# Mutating a minibinder against an acetyltransferase domain containing protein

Target sequence: MIQIQDWESSKKIVVVDENHHGTVQVEVPKPGPYKDEYYQYADCAIYNLWVDEKYRKQGTARLLMETAEREAKKLGCKSAQLEWDDKGSKLFVLEWYKRLGYRVMARNENDRLLLVKKLQC

Starting binder sequence: MYKSIRAKLKVDEREVEVEVLINGKRVLWTFSPLFSRRFIKEYGKEEYEKAKEKVKEYLEKLKHYPKDEEKAEALLKSLQ

The predicted pose of the binder on its target:
Amino acid sequence: MIQIQDWESSKKIVVVDENHHGTVQVEVPKPGPYKDEYYQYADCAIYNLWVDEKYRKQGTARLLMETAEREAKKLGCKSAQLEWDDKGSKLFVLEWYKRLGYRVMARNENDRLLLVKKLQC
Amino acid sequence: MYKSIRAKLKVDEREVEVEVLINGKRVLWTFSPLFSRRFIKEYGKEEYEKAKEKVKEYLEKLKHYPKDEEKAEALLKSLQ
């Protein structure tokens, strides 16, 4: 299931796996001071990636990410960012993001790594 | 099927905006990236973490409505 929502400062893409085992969201900021300040490296953010523990390691997370990236491209995004938090995630997840094409660009004010991927060939 | 709801909750003297995903079995929630970055810049990381804990407390009530998405949505709207 894919929903696109129009919020005051952004558009949201909500992706739910067909079997309801996981979700991911995309925030596409609208033009304005918040976009100028918080989206210096990418056109959108992919966040809240979640997969039910019972169904982990079955390719659901990869499919969710691919779907989120494809939907972001449809809205005109040329790059996407995500955050990785060493306090809330394992190192193999960071390496997994790198295998998907994400590269570490910065460390943000929350002491999280900001990773960015170009969505165009 | 998950329903996505924007909810505004009062945390102490501040209003926070959360994204809630509900189906008949689960309640998931998050702050949006823009809200998070703006909140931390304005109020600091300590206040941000306190807000997260309060939101967690409020949304624990929704675990008691696992199969009634309309009641869960109505509860979230009543908090606005």

All structures and binding effects below were computed rather than measured, and experiments might show otherwise.

## K45P

The K45P mutant was predicted to bind on par with the starting design, which remained the parent sequence. In the binder's second helix, Lys45 had hydrogen-bonded to the backbone of target Asn110 but lay near target Lys87. Proline removed both the bond and the like-charge pairing, changes that may have offset each other.

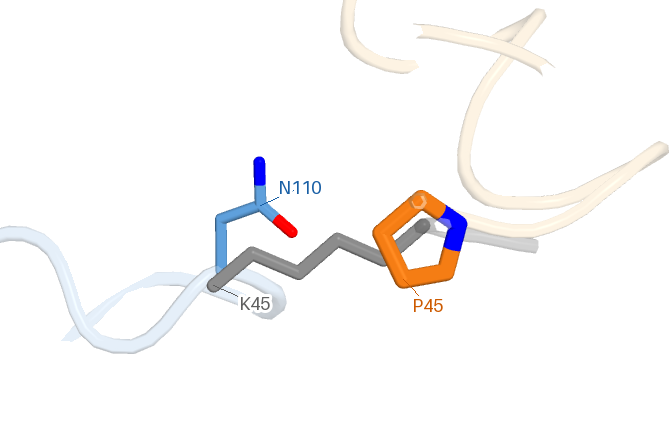
K45P beside target Asn110, with the old side chain gray, the new one orange and the target residue blue. Here and below, any dashes link polar atoms that lie close in one sampled model; the text counts only contacts that most of the models share.

## E19K

For E19K, the computed result was far weaker binding, with no reliable placement on the target. Glu19, in the binder's second strand, had packed against target Trp7 and Tyr47, hydrogen-bonded to Gln25 and Tyr47, and formed a salt bridge with Lys12. Reversing its charge probably turned that attraction into repulsion.

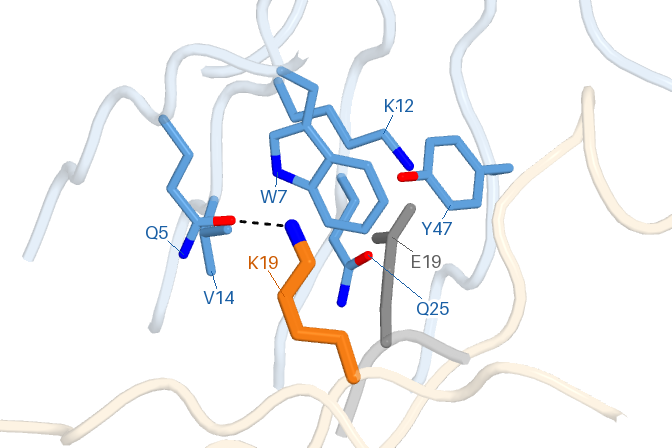
E19K among target Trp7, Lys12, Gln25 and Tyr47.

## F31K

With F31K, modelled binding appeared greatly diminished, and no dependable complex emerged. Phe31, in a binder loop, had only grazed target Tyr47, so its contacts did not explain the loss. The ring may instead have supported the binder's own fold.

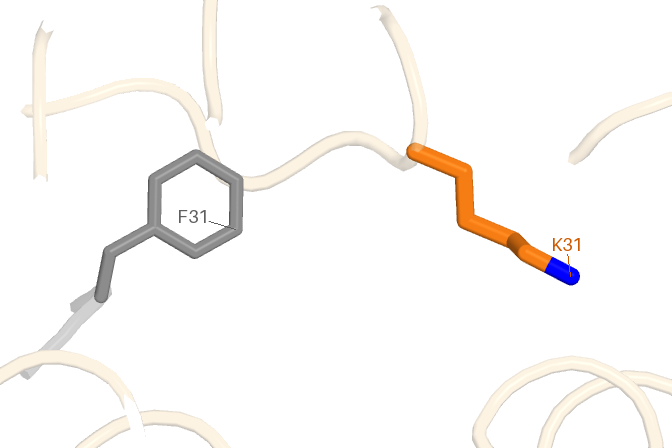
F31K laid onto the parent's pose, with no target residue close enough to draw.

## E19D

E19D yielded a binder predicted to grip less firmly than the parent sequence. Aspartate kept the salt bridge to target Lys12 but lost the packing and hydrogen bonds involving Trp7, Gln25 and Tyr47. It is one methylene shorter than glutamate, suggesting that reach mattered as well as charge.

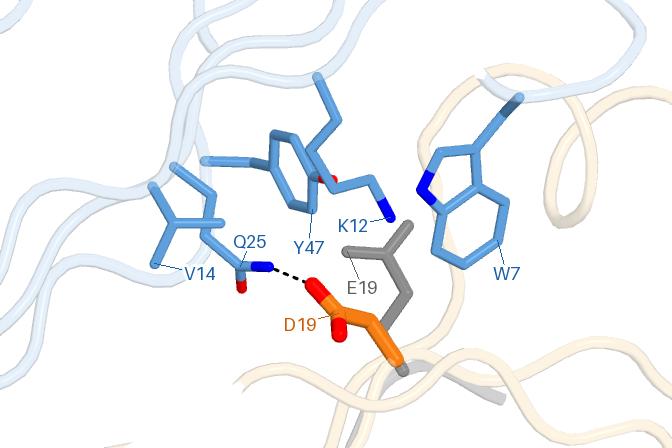
E19D near target Trp7, Lys12, Gln25 and Tyr47.

## T30Q/P33K/R37V/K45I

Given T30Q/P33K/R37V/K45I, much poorer binding was expected, and the binder's position became uncertain. Binder Thr30 had rested on target Tyr47 and Asn48, binder Pro33 on target Glu27, Ala45 and Tyr47, and binder Arg37 had paired with target Glu109. With all of these and Lys45 replaced together, no single cause could be assigned.

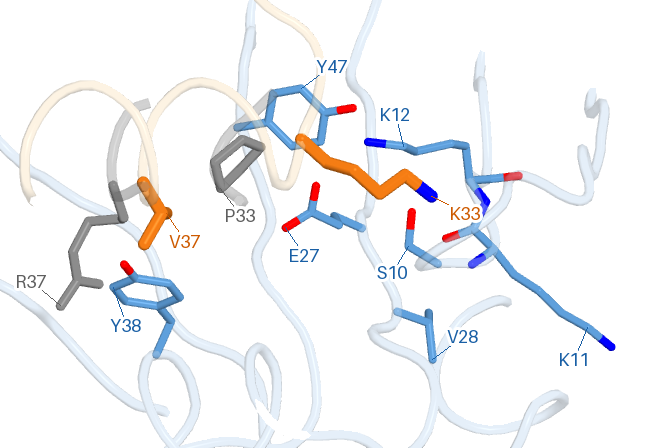
P33K and R37V laid onto the parent's pose, near target Glu27, Tyr38 and Tyr47.

## R26H/P33K/R37V/K41W

The predicted effect of R26H/P33K/R37V/K41W was to reduce binding sharply, leaving no credible bound arrangement. Binder Arg26, Arg37 and Lys41 had formed salt bridges with target Asp52, Glu109 and Glu37, respectively. Losing those charges might have hurt, but this mutant also shared P33K with the preceding one.

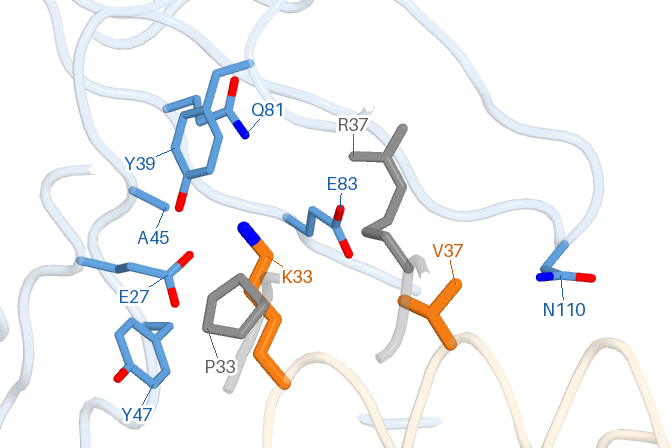
P33K and R37V near target Glu27, Ala45, Tyr47 and Asn110.

## P33K

The P33K mutant was predicted to bind far more weakly than the parent sequence and could not be placed reliably. This mutation alone could therefore account for both preceding results. Proline suits the start of a helix, and its compact ring probably fitted against target Ala45 and Tyr47 as lysine could not, despite the nearby negative charge of target Glu27.

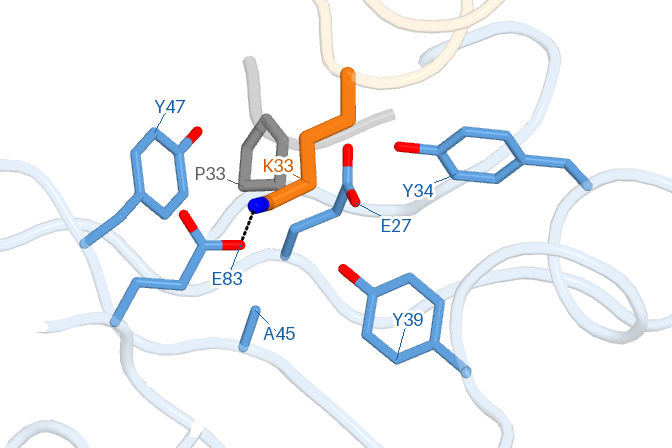
P33K facing target Glu27, Tyr39, Ala45 and Tyr47.

## P33N

For P33N, the calculation again gave much weaker binding and no well-defined complex. Asparagine is uncharged and shorter than lysine, so charge and length were unlikely to be the whole problem. The binder's first helix seemed to need proline's rigidity, its nonpolar shape, or both.

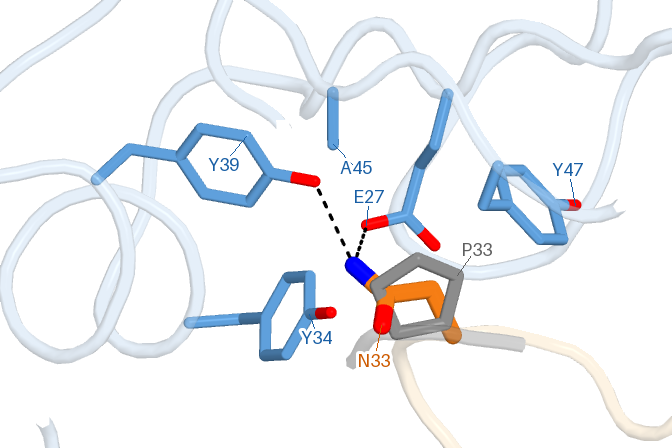
P33N facing target Glu27, Ala45 and Tyr47.

## N23L

With N23L, predicted binding appeared enhanced. Asn23, in the binder's second strand, had made no lasting target contact, whereas leucine packed against target His20 and Trp50. Covering those rings with a nonpolar side chain plausibly explained the gain. Binder Tyr2 also gained packing on target Met1 and a hydrogen bond to target Gln3. This mutant became the parent sequence.

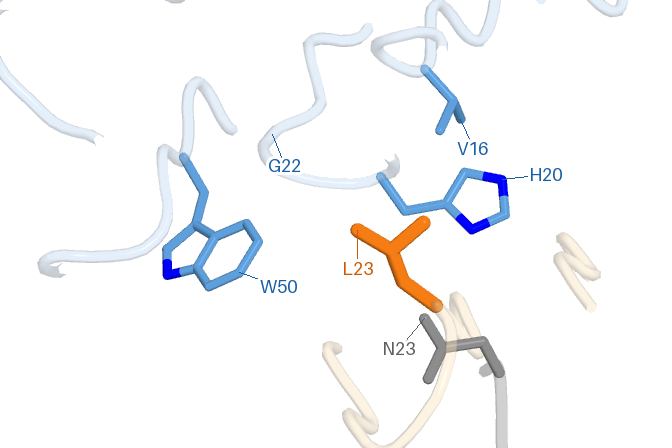
N23L beside target Val16, His20, Gly22 and Trp50.

## R37F

R37F yielded a binder expected to hold the target less firmly than the new parent sequence. In the first helix, phenylalanine kept contact with target Tyr38 and reached target Glu37, but gave up arginine's salt bridge to target Glu109. Farther away, binder Glu19 lost its hydrogen bond to target Gln25. The added packing apparently did not repay such losses.

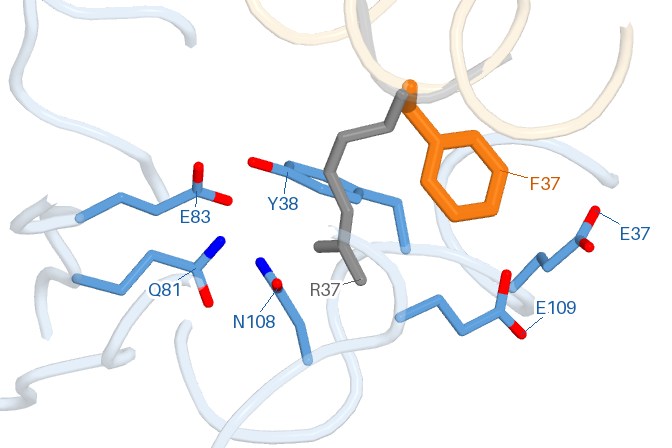
R37F near target Glu37, Tyr38 and Glu109.

## K45P in the N23L background

Given K45P on this parent sequence, the model expected diminished binding. Proline packed on target Asn110 just as lysine had, so local contacts offered no explanation. Distant ones shifted, with binder Tyr2 and Ser4 losing hydrogen bonds to target Gln3 and Gln5. The mutation's earlier neutrality did not carry over.

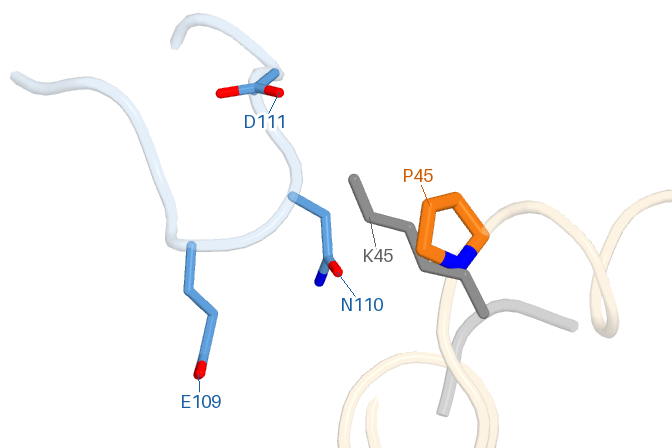
K45P beside target Glu109, Asn110 and Asp111.

## L23D/L28W/P33V/R38F

What L23D/L28W/P33V/R38F did was cut predicted binding severely, leaving the complex unresolved. It put a charge where binder Leu23 had covered target His20 and Trp50, enlarged binder Leu28 beside that tryptophan, and replaced binder Arg38, which had hydrogen-bonded to target Tyr34. Any of these, or the loss of Pro33, could have contributed.

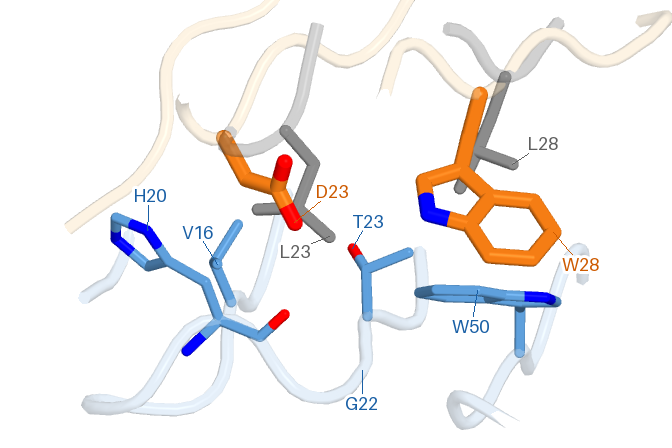
L28W and L23D laid onto the parent's pose, near target His20 and Trp50.

## R26E

The R26E mutant was predicted to show far weaker binding than the parent sequence. In the binder's third strand, Arg26 had lain against target Trp50 and formed a salt bridge with target Asp52. Glutamate kept the packing but brought a negative charge up to the aspartate, making electrostatics the likely cause. Binder Ser32 also lost its hydrogen bond to target Glu27.

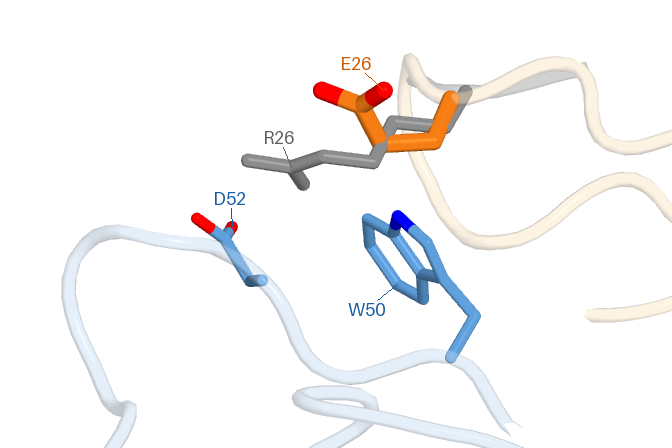
R26E beside target Trp50 and Asp52.

## Y2W/S4A/R6Q/R37F

For Y2W/S4A/R6Q/R37F, tighter binding was computed, and the mutant became the parent sequence. In the binder's first strand, Trp2 kept tyrosine's packing on target Met1, Val14 and Val16, traded the hydrogen bond to Gln3 for packing, and reached His20. Binder Ala4 still touched target Val14 and bonded to target Gln5 through the backbone, while binder Gln6 stayed against target Trp7. In the first helix, Phe37 met target Tyr34, Glu37 and Tyr38.

Because R37F alone had been unfavorable, the gain probably depended on the strand mutations. Tryptophan's broader ring was a plausible contributor, but no mutant isolated it.

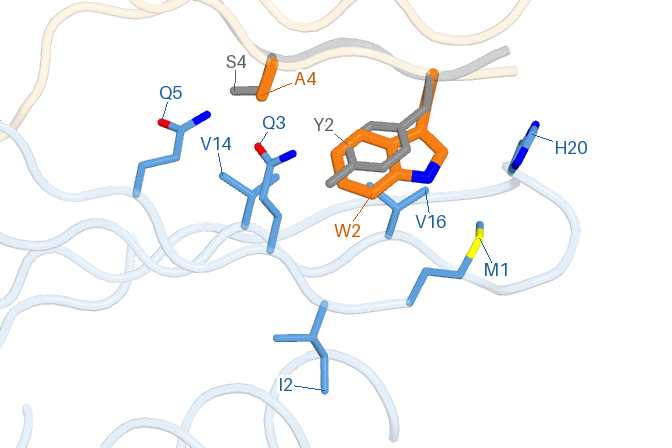
Y2W and S4A against target Met1, Gln3, Gln5, Val14, Val16 and His20.

## M1K/F31E/P33I/E42R

With M1K/F31E/P33I/E42R, modelled binding appeared much diminished. Binder Lys1, like methionine, only brushed target His20. Binder Glu31 made a backbone hydrogen bond to target Tyr47, but Ile33 lacked proline's contact with target Ala45, and Arg42 lost glutamate's hydrogen bond and packing with target Tyr34. The first strand also lost contacts with target Gln5 and Val14. Earlier single mutants made positions 31 and 33 the likeliest causes.

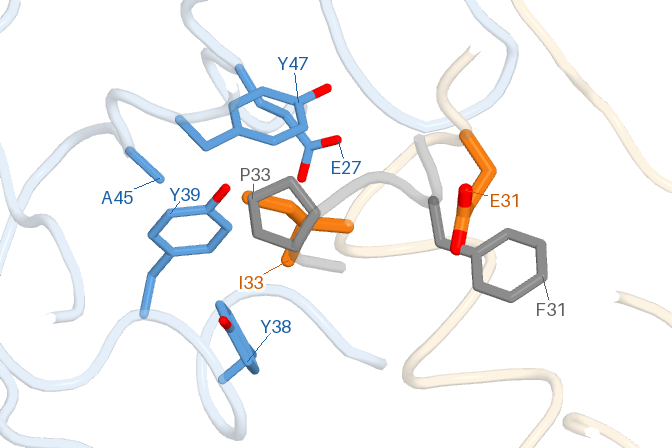
P33I and F31E near target Glu27, Tyr38, Ala45 and Tyr47.

## R26T/F37Y/R38S/K45Q

R26T/F37Y/R38S/K45Q yielded a binder with a far looser predicted grip than the parent sequence. Binder Thr26 still touched target Trp50 but had no salt bridge to Asp52. Binder Tyr37 lost contact with target Glu37, and binder Ser38 with target Tyr34, while position 45 stayed peripheral. Leaving Asp52 unpartnered may have mattered, although the effects could not be separated.

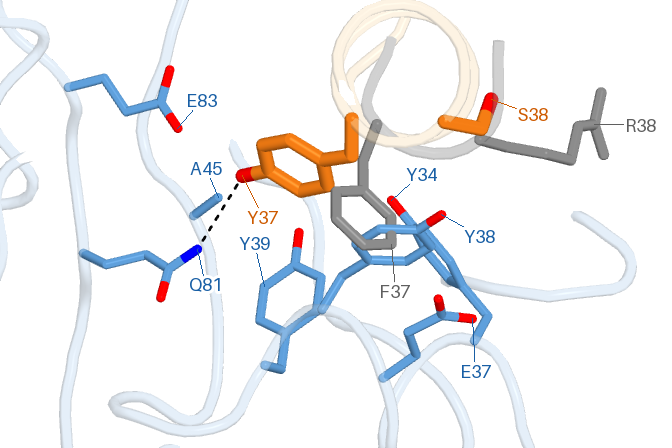
F37Y and R38S beside target Tyr34, Glu37 and Tyr38.

## A4N/R26Y/P33W/L34W

Given A4N/R26Y/P33W/L34W, binding was expected to fall steeply, and no trustworthy placement was found. Tryptophans at binder positions 33 and 34 probably crowded the helix start, where Leu34 had made a backbone hydrogen bond to target Glu27. The mutant also enlarged binder Ala4 beside target Val14 and removed the charge facing target Asp52, so the cause remained ambiguous.

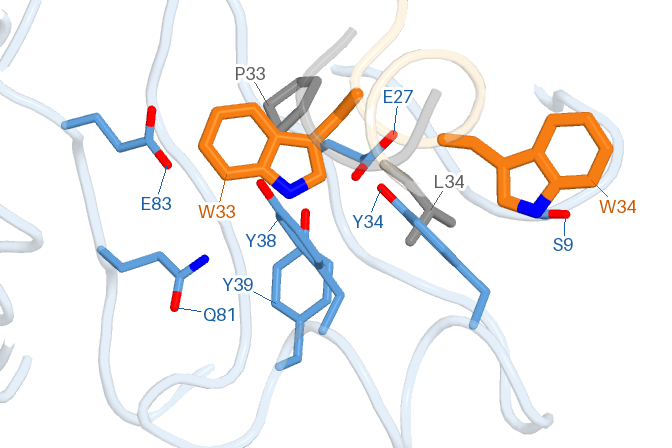
P33W and L34W among target Glu27, Tyr34, Tyr38 and Tyr39.

## R26H

R26H essentially left predicted binding as it was, and was not carried forward. Histidine packed against target Trp50 and replaced the salt bridge to target Asp52 with a hydrogen bond. Together with R26E, this suggested that the position needed a compatible polar partner for the aspartate, though not necessarily arginine.

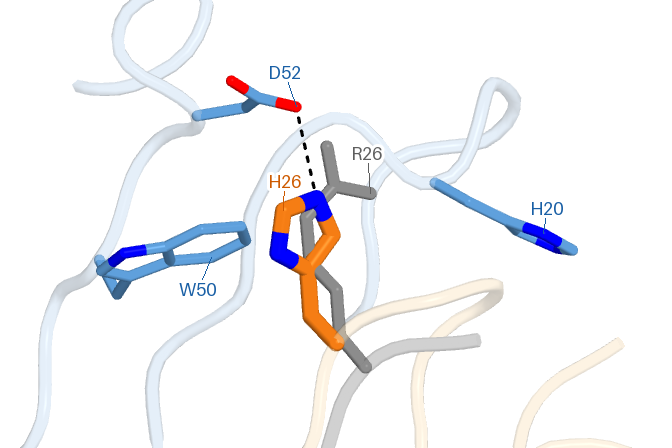
R26H near target His20, Trp50 and Asp52.

## L21V

The L21V mutant was predicted to bind about as well as the parent sequence, which was retained. Leu21, in the binder's second strand, had packed on target Val16 and Thr23, whereas the shorter valine only skimmed the surface. Binder Leu23 shifted from target His20 to Val16 and Gly22, perhaps compensating.

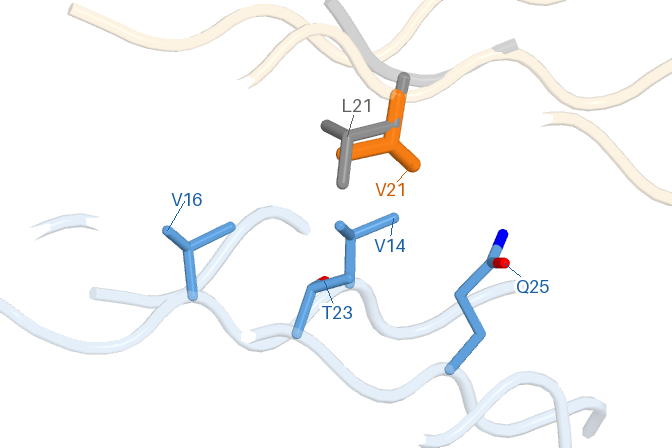
L21V over target Val14, Val16, Thr23 and Gln25.

## Y2W/S4A/R6Q/N23L/R37F and the target's preferences

The best design combined N23L with Y2W/S4A/R6Q/R37F. It was predicted to bind far better than the starting design, with a confidently modelled interface.

Final binder sequence: MWKAIQAKLKVDEREVEVEVLILGKRVLWTFSPLFSFRFIKEYGKEEYEKAKEKVKEYLEKLKHYPKDEEKAEALLKSLQ

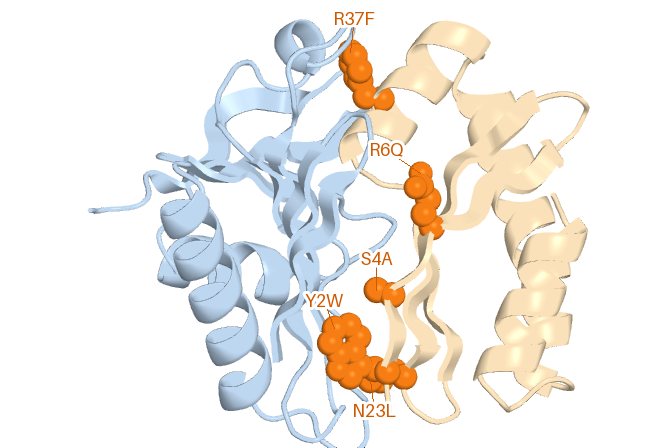
The final complex, with the target pale blue, the binder pale orange and the side chains changed from the start as orange spheres.

The predictions favored glutamate at binder position 19, long enough to engage target Trp7, Lys12, Gln25 and Tyr47, and proline at 33, against target Ala45 and Tyr47. They also favored leucine at 23, near target His20, and arginine or histidine at 26, spanning target Trp50 and Asp52. Tryptophan at 2 and phenylalanine at 37 packed broadly, but were favored only as a set with Ala4 and Gln6. Position 21 accepted either leucine or valine.

The changes to avoid, by these predictions, were shortening binder Glu19 or reversing its charge, placing an acid opposite target Asp52, and replacing binder Pro33. Charged replacements for binder Phe31 were also disfavored, even though that residue scarcely met the target.